# Fitting a nanobody to the RelE toxin

The surface this nanobody covers is mostly helix, bordered by a strand, with hydrophobic side chains lying among charged ones. It belongs to the addiction module toxin RelE from Tannerella sp. oral taxon 808.

Target sequence: MKKLRFSTKARKDLKRYRNQPERMRRLFAVIDVLLKDERLPEAFKMHGLSGRYTGCLECHVENDFLLIWRDEEENCLYVLRVGTHSELFGS

Starting nanobody: QVQLQESGGGLVQAGGSLRLSCAASGRTFITYIMGWFRQAPGKEREFVATIILEVGITYYTDSVKGRFTISRDNAKNTVYLQMNSLKPDDTAVYYCAARGLGGGSLSLPSNYPYWGQGTQVTVSS

Folding the sequences together gives this model.
Amino acid sequence: MKKLRFSTKARKDLKRYRNQPERMRRLFAVIDVLLKDERLPEAFKMHGLSGRYTGCLECHVENDFLLIWRDEEENCLYVLRVGTHSELFGS
Amino acid sequence: QVQLQESGGGLVQAGGSLRLSCAASGRTFITYIMGWFRQAPGKEREFVATIILEVGITYYTDSVKGRFTISRDNAKNTVYLQMNSLKPDDTAVYYCAARGLGGGSLSLPSNYPYWGQGTQVTVSS
């Protein structure tokens, strides 16, 4: 079981969604799978990122609700961002 | 295996304050969410407050908002419930509970695999 950490931006991202309980539940279910080193189902479209997120992974918790993370030293899952495409890649 | 031990219960007059503590031991690194539930005589165990430990997001049942505060001391694996402006209706056995990230609603007792033995809080008028 991995340790779980959140970036400063990810903590702010999560607080934005705190009053959307079904979205939060789906997000935590995905993170739980990742903490156990289990394979995400194909529907989550897990893939690697490039550019400023080189070395990070992304999946689609919902069609337009994304999770960006990376594996770090000492068996740690480091969540960088959660949010919509616009929030994470727009403007 | 995670063990939870509550403390800080007691008798207090209405309007008073108490601080409950819950010390966690064992395999605590697998519990990402901790919370407080309470059970009054003749009633079902009800949700009071929960905290998502790494991010510090908290949730409260409506009847305690503004009066109760859940917090954590990361260095001691301890969660607290500060209870202010206590009312006779707050009289109950208070239970600490812990769980992982997966699963359903944070307010359902059945979603928590780890429980303390409870501490009595009695609020007199």
């Amino acid at each position: 079981m991995k340790k779980l950490r959140f970036s400063t931006k990810a903590r702010k991202d999560l607080k934005r969604y705190r009053n959307q309980p079904e979205r939060m539940r789906r997000l935590f279910a995905v993170i739980d799978v990742l903490l156990k080193d289990e394979r995400l189902p194909e529907a989550f479209k897990m893939h690697g990122l490039s550019g400023r997120y080189t070395g990070c992974l992304e999946c689609h918790v919902e069609n337009d609700f994304l999770l960006i993370w990376r594996d770090e030293e000492e068996n740690c899952l480091y969540v960088l961002r959660v949010g919509t495409h616009s929030e994470l890649f727009g403007s | 295996q995670v063990q939870l031990q509550e403390s800080g219960g007691g008798l207090v007059q209405a309007g008073g304050s108490l601080r409950l503590s819950c010390a966690a031991s064992g395999r605590t690194f697998i519990t990402y969410i901790m919370g407080w539930f309470r059970q009054a005589p003749g009633k079902e165990r009800e949700f009071v407050a929960t905290i998502i430990l790494e991010v510090g997001i908290t949730y409260y049942t409506d009847s305690v908002k503004g009066r109760f505060t859940i917090s954590r001391d990361n260095a001691k694996n301890t969660v607290y419930l500060q209870m202010n402006s206590l009312k006779p209706d707050d009289t109950a056995v208070y239970y600490c509970a812990a769980r992982g990230l997966g699963g359903g609603s944070l307010s359902l007792p059945s979603n928590y695999p780890y429980w303390g033995q409870g501490t009595q809080v009695t609020v007199s008028s």

No experiment stands behind the structures or binding outcomes here; all are computed predictions. Residues are numbered sequentially along each chain, not by an antibody scheme. Each round mutates the running best, initially the starting nanobody.

## 1. Position 101

Is isoleucine in place of Leu101 bad news for binding? No, the prediction is neither good nor bad. This CDR3 residue keeps target Phe28 and trades Ile31 for Leu4 and Asp32, apparently an even exchange between similar hydrophobic side chains. Leucine stays.

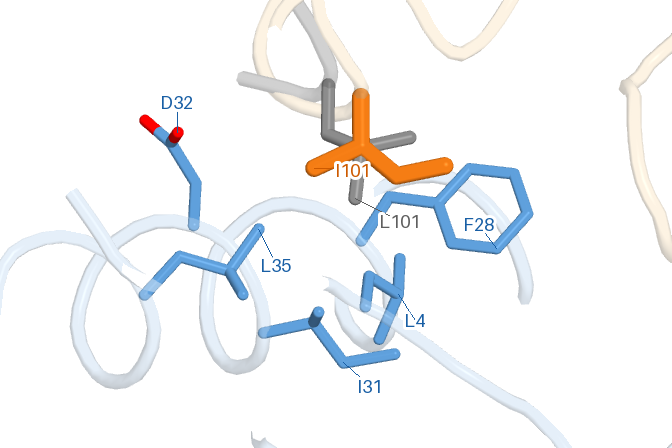
Isoleucine (orange) in place of Leu101 (gray), with target Leu4, Phe28, Ile31 and Asp32 (blue). Dashes in these pictures mark polar contacts in a single prediction; the text counts only contacts that most of the models share.

## 2. Positions 57 and 104

Are valine in place of Ile57 and serine in place of Gly104 worth it? Probably not; binding is predicted to fall sharply. In CDR2, Ile57 rests against target Leu14, Lys15 and Arg18, while the shorter valine only grazes the last two. Ser104 loses glycine's faint contact with target Arg25. Either mutation could be responsible.

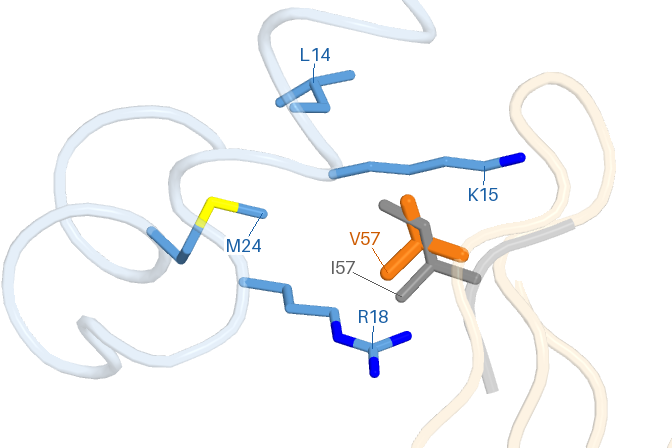
Valine in place of Ile57, with target Leu14, Lys15 and Arg18.

## 3. Positions 57 and 103

With serine in place of Ile57 and asparagine in place of Gly103, how well does the nanobody bind? Probably far less well than before. It cannot be placed reliably on the target, so its contacts are unknown. Small, polar serine plausibly fails to replace isoleucine's packing, though losing a flexible glycine near target Arg25 may also matter.

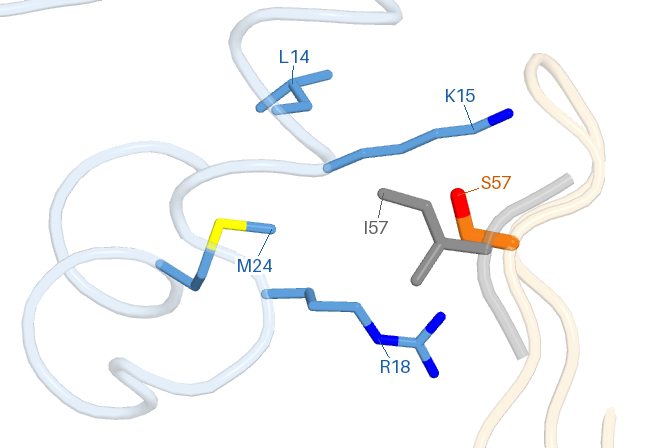
Serine in place of Ile57, overlaid on the earlier pose beside target Leu14, Lys15 and Arg18.

## 4. Position 102

Is the interaction likely to be reinforced by alanine in place of Gly102? Yes, it is predicted to strengthen. Glycine hardly reaches target Asp32, whereas alanine settles against it. The added methyl group probably fills a small gap and may steady CDR3. Ala102 joins the running best.

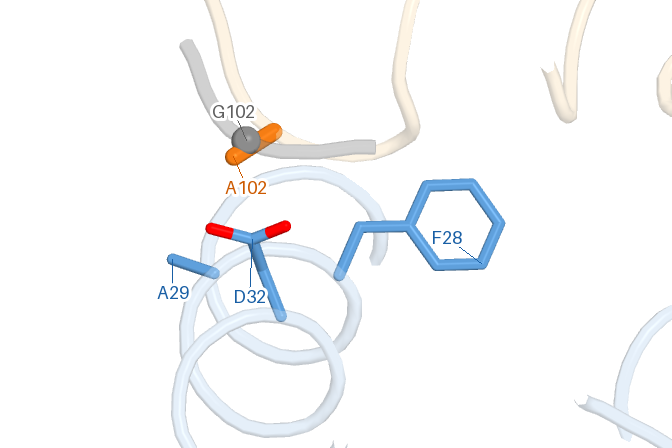
Alanine in place of Gly102, with target Phe28, Ala29 and Asp32.

## 5. Positions 57 and 102

Would alanine in place of Ile57 and isoleucine in place of Ala102 improve on the running best? No, a large setback is predicted. No dependable pose emerges. Alanine may be too short to cover target Leu14, Lys15 and Arg18, or isoleucine too bulky beside target Asp32.

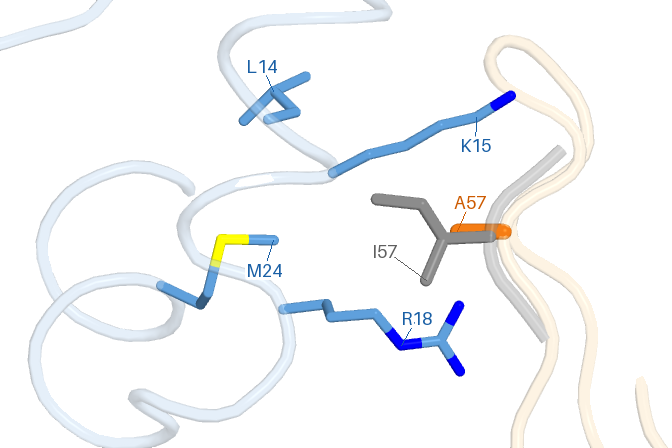
Alanine in place of Ile57, overlaid on the earlier pose beside target Leu14, Lys15 and Arg18.

## 6. Positions 54 and 55

Are glutamine in place of Glu54 and leucine in place of Val55 bad news for binding? No, the prediction is good news. In CDR2, Gln54 keeps the contact with target Phe6 and adds a hydrogen bond to the backbone of target Leu4. The longer Leu55 reaches beyond target Phe6 and Leu14 to Arg11 and Phe28.

These gains seem to outweigh two losses in CDR1: Ile30 leaves target Met1, and Tyr32 loses its hydrogen bond to the backbone of target Lys2. Both mutations are carried forward, though neither can be credited alone.

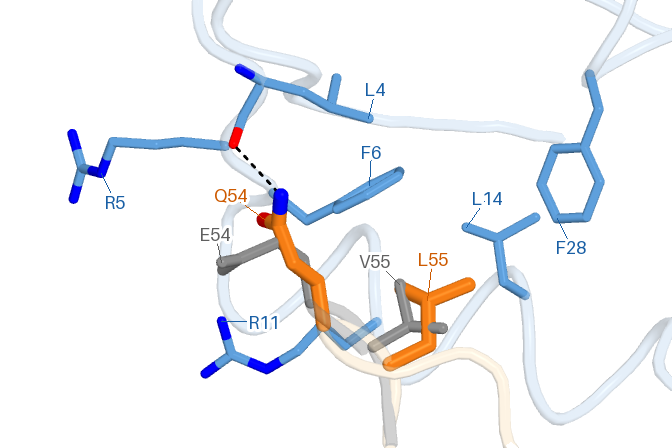
Glutamine in place of Glu54 and leucine in place of Val55, with target Leu4, Phe6, Arg11, Leu14 and Phe28.

## 7. Positions 57 and 59

Is it worth putting glycine in place of Ile57 and phenylalanine in place of Tyr59? Probably not; predicted binding drops steeply. The pose is uncertain, but chemistry suggests two costs. Glycine has no side chain to pack, and phenylalanine lacks the hydroxyl with which tyrosine can hydrogen-bond to the backbone of target Arg18.

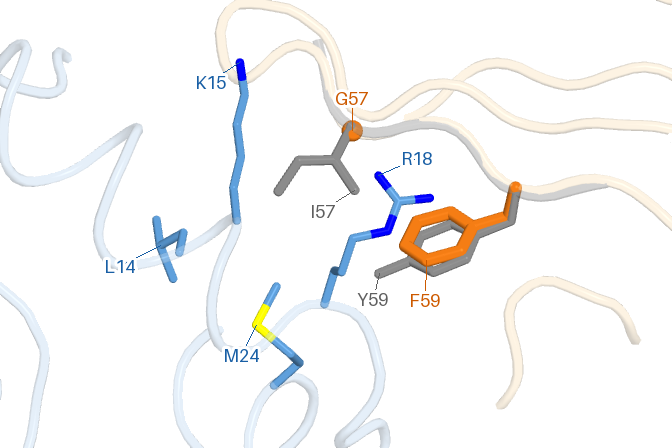
Glycine in place of Ile57 and phenylalanine in place of Tyr59, overlaid on the earlier pose beside target Leu14 and Arg18.

## 8. Positions 102 and 103

With asparagine in place of Ala102 and alanine in place of Gly103, how well does the nanobody bind? Probably less well than before. Alanine's packing against target Asp32 gives way to glancing contacts with Ala29 and Asp32, and position 103 no longer brushes target Arg25. This stretch of CDR3 may fit best with very small residues.

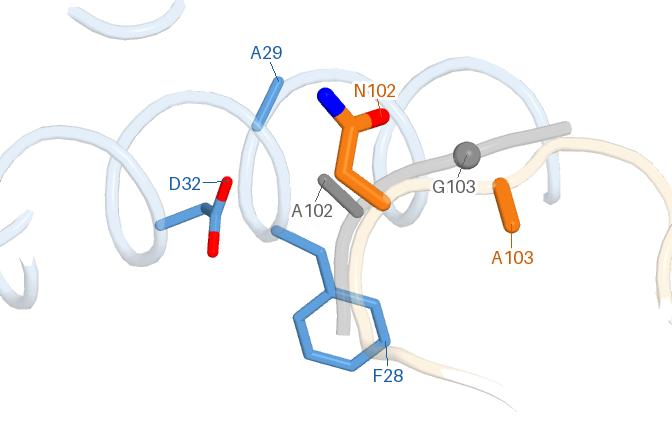
Asparagine in place of Ala102 and alanine in place of Gly103, with target Ala29 and Asp32.

## 9. Positions 52 and 55

Are leucine in place of Ile52 and valine in place of Leu55 likely to reinforce the interaction? No, they are expected to undermine it. Position 52 meets target Phe28 either way, but Val55 falls short of that ring. This suggests leucine's reach matters, although the new shape at 52 could contribute.

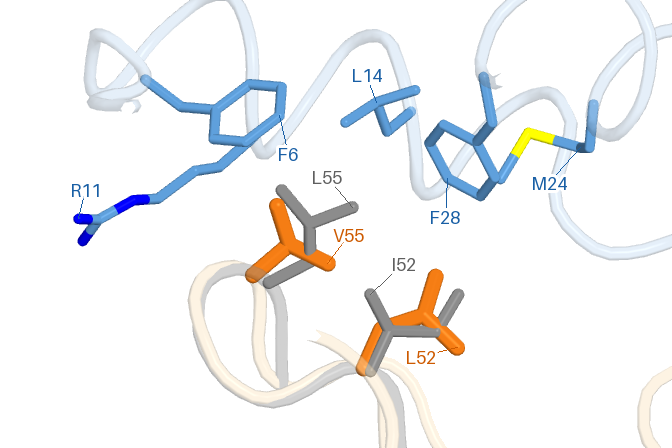
Leucine in place of Ile52 and valine in place of Leu55, with target Phe6, Leu14 and Phe28.

## 10. Positions 55 and 58

Would switching to methionine in place of Leu55 and tyrosine in place of Thr58 be an improvement? No, it is a major predicted setback. Met55 loses target Arg11, and Tyr58 loses the backbone hydrogen bond to target Arg18. The disturbance seems to spread: binder Gln54 gives up its hydrogen bond, and Ile57 comes away from target Lys15 and Arg18.

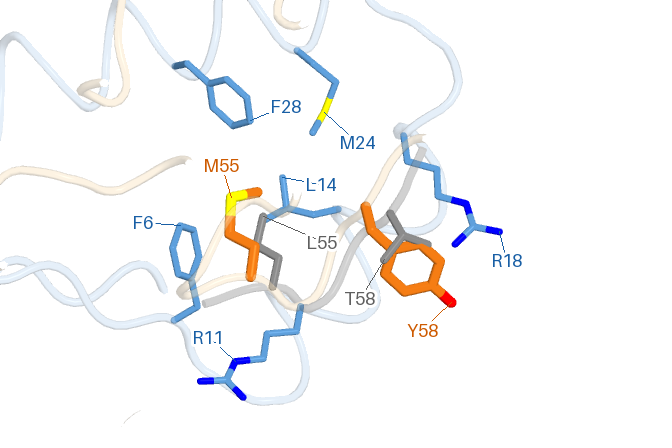
Methionine in place of Leu55 and tyrosine in place of Thr58, with target Phe6, Arg11 and Arg18.

## 11. Positions 57 and 101

Are valine in place of Ile57 and phenylalanine in place of Leu101 bad news? Yes, very bad news for predicted binding. There is no trustworthy pose to interpret. Valine also featured in the drop in round 2, making it a suspect, but a rigid ring at 101 might crowd target Phe28 and Ile31.

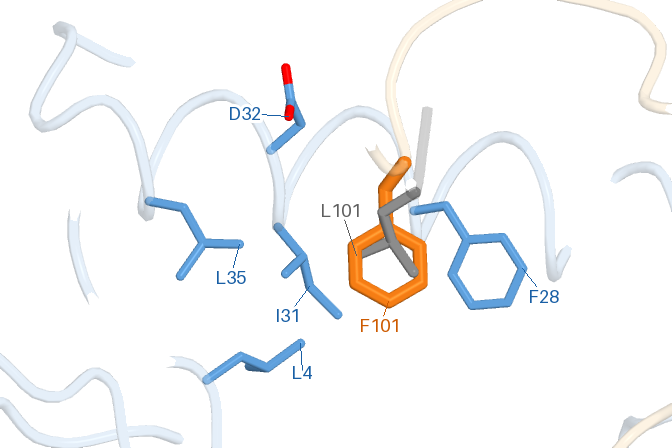
Phenylalanine in place of Leu101, with target Phe28, Ile31 and Asp32.

## 12. Position 58

Is glutamine in place of Thr58 worth it? Not for binding; no change is expected. Both residues hydrogen-bond to target Arg18 through their own backbone, so the side chain can apparently vary as long as that bond survives. Threonine stays.

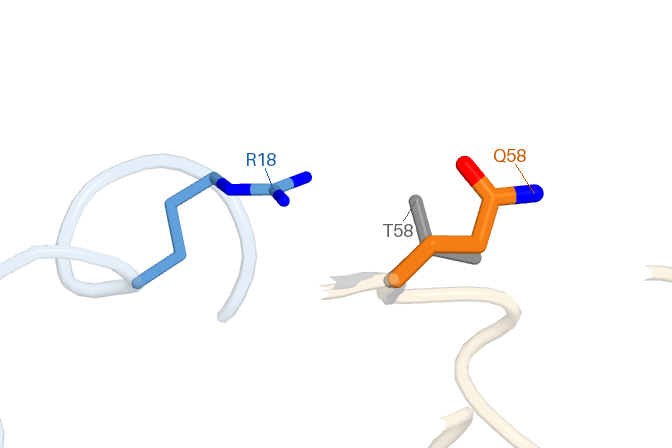
Glutamine in place of Thr58, with target Arg18.

## 13. Positions 55 and 104

With isoleucine in place of Leu55 and arginine in place of Gly104, how well does the nanobody bind? Probably much less well. Ile55 keeps target Phe6, Leu14 and Phe28 but loses Arg11. Arg104, like glycine, only skims target Arg25, yet brings a like charge near it. Altered branching, repulsion or lost loop flexibility could each contribute.

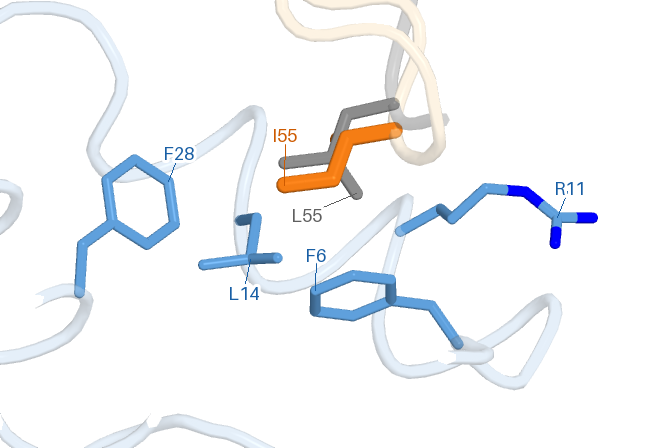
Isoleucine in place of Leu55, with target Phe6, Arg11, Leu14 and Phe28.

## 14. Positions 32 and 57

Is the interaction likely to be reinforced by histidine in place of Tyr32 and phenylalanine in place of Ile57? Yes, a gain is predicted. Phe57 keeps target Leu14, Lys15 and Arg18 and adds Met24. Its broad ring plausibly suits a patch made of hydrophobic residues and the carbon stems of lysine and arginine.

His32 retains target Leu4 but releases Leu35. Elsewhere, binder Ile30 regains target Met1, and Gln54 loses its hydrogen bond to target Leu4. Both mutations enter the running best, their separate effects unknown.

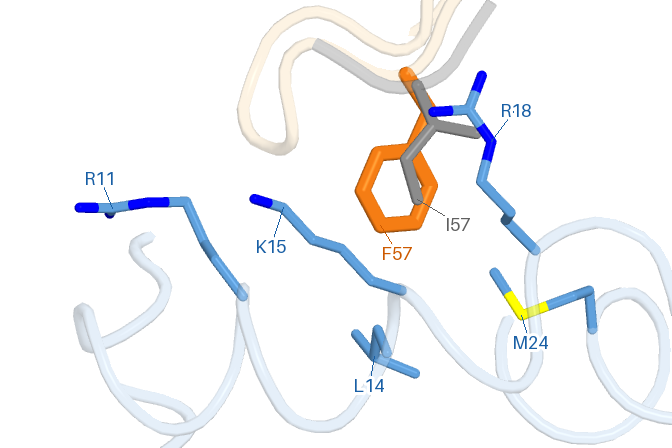
Phenylalanine in place of Ile57, with target Leu14, Lys15, Arg18 and Met24.

## 15. Position 55

Would aspartate in place of Leu55 improve on the running best? No, a severe setback is predicted. Leucine sits among target Phe6, Arg11, Leu14 and Phe28, while the variant finds no convincing pose. Burying a charge in this mostly oily site probably costs more than pairing with Arg11 could repay.

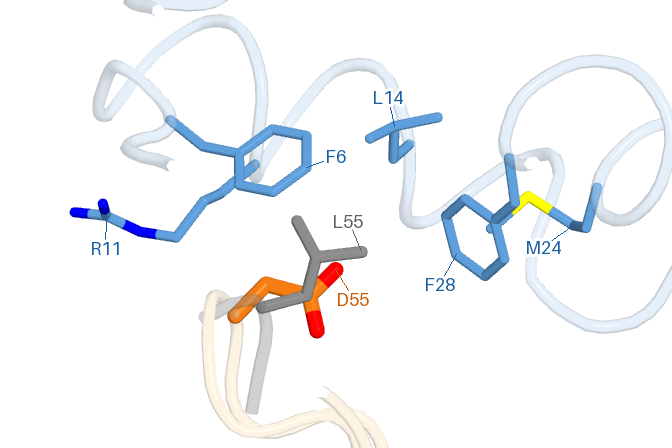
Aspartate in place of Leu55, overlaid on the earlier pose beside target Phe6, Arg11, Leu14 and Phe28.

## 16. Positions 54 and 59

Are tryptophan in place of Gln54 and glutamine in place of Tyr59 bad news? Yes, predicted binding suffers greatly. The nanobody sits differently: position 54 leaves target Leu4 and Phe6 for Arg26, Val30 and Phe44, with a hydrogen bond to the backbone of Val61. Gln59 has no lasting contact to replace tyrosine's bond to target Arg18. The new contacts apparently cannot make up for the old fit.

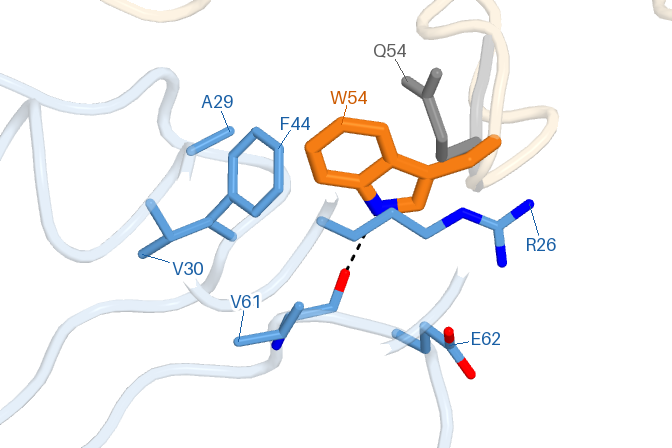
Tryptophan in place of Gln54, with the old binder overlaid on the new pose beside target Arg26, Val30, Phe44 and Val61.

## 17. Positions 57 and 59

Are isoleucine in place of Phe57 and arginine in place of Tyr59 worth it? Probably not; binding is predicted to fall a long way. No reliable pose shows why. Isoleucine served in earlier designs, so suspicion leans toward arginine, which removes tyrosine's hydroxyl and puts positive charge near target Arg18.

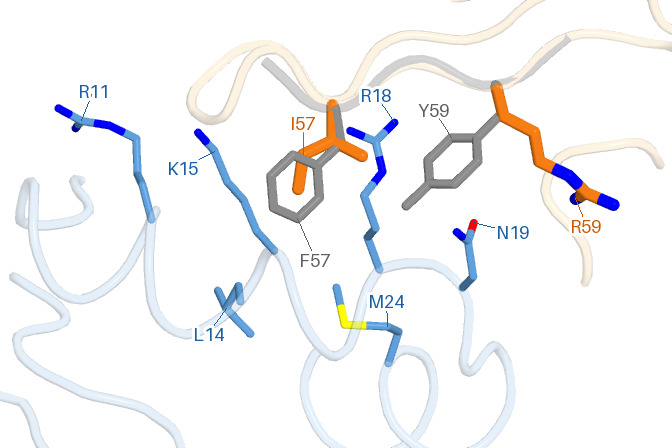
Isoleucine in place of Phe57 and arginine in place of Tyr59, overlaid on the earlier pose beside target Leu14, Arg18 and Met24.

## 18. Position 57

With alanine in place of Phe57, how well does the nanobody bind? Probably far less well than before. Its placement becomes uncertain, presumably because a methyl group cannot span target Leu14, Lys15, Arg18 and Met24. This lone mutation supports what the paired ones suggest: position 57 needs bulk.

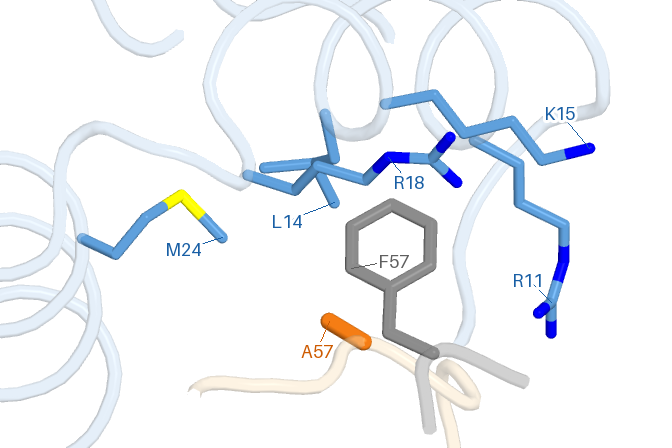
Alanine in place of Phe57, with target Leu14, Lys15, Arg18 and Met24.

## 19. Position 101

Is isoleucine in place of Leu101 likely to reinforce the interaction now? No, it is likely left as it is. Position 101 keeps target Phe28 and trades Ile31 for Asp32, while binder Phe29 picks up target Lys3. As in round 1, contacts shift without a predicted gain, and leucine stays.

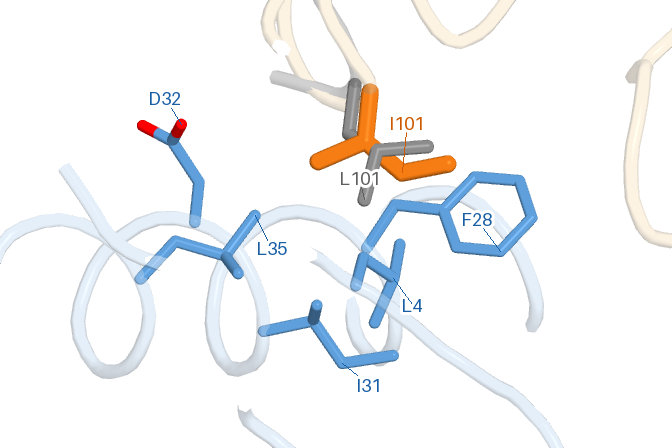
Isoleucine in place of Leu101, with target Phe28, Ile31 and Asp32.

## What this target wants

The best design comes from round 14 and is predicted to bind far better than the start. It carries five mutations: His32, Gln54, Leu55, Phe57 and Ala102.

Final nanobody: QVQLQESGGGLVQAGGSLRLSCAASGRTFITHIMGWFRQAPGKEREFVATIILQLGFTYYTDSVKGRFTISRDNAKNTVYLQMNSLKPDDTAVYYCAARGLAGGSLSLPSNYPYWGQGTQVTVSS

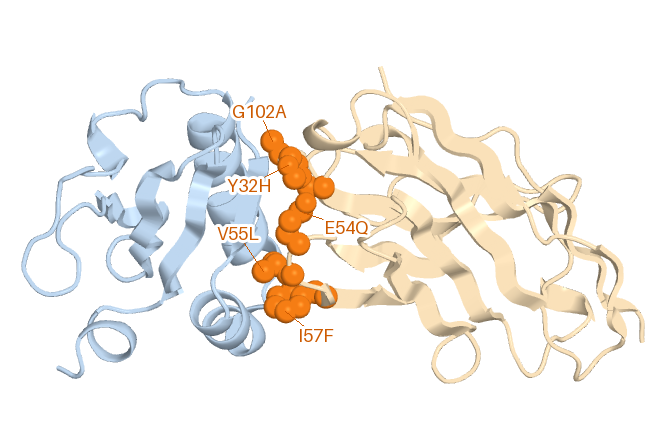
The final complex, with the target pale blue, the binder pale orange and the side chains that differ from the start as orange spheres.

The predictions favor an interface built on two hydrophobic CDR2 side chains: leucine at 55, against target Phe6, Arg11, Leu14 and Phe28, and a large residue such as phenylalanine at 57, across target Leu14, Lys15, Arg18 and Met24. Beside them, Tyr59 and the backbone of position 58 hydrogen-bond with target Arg18, Ile52 meets target Phe28, and Gln54 covers target Leu4 and Phe6. CDR1 adds contacts with target Met1 and Leu4.

In CDR3, the predictions favor leucine or isoleucine at 101 against target Phe28, and a small alanine at 102 against target Asp32.

They argue most directly against aspartate at 55 and a small side chain at 57. On the weaker evidence of paired mutations, they also discourage replacing Tyr59, putting large rings at 54 or 58, and enlarging Ala102, Gly103 or Gly104.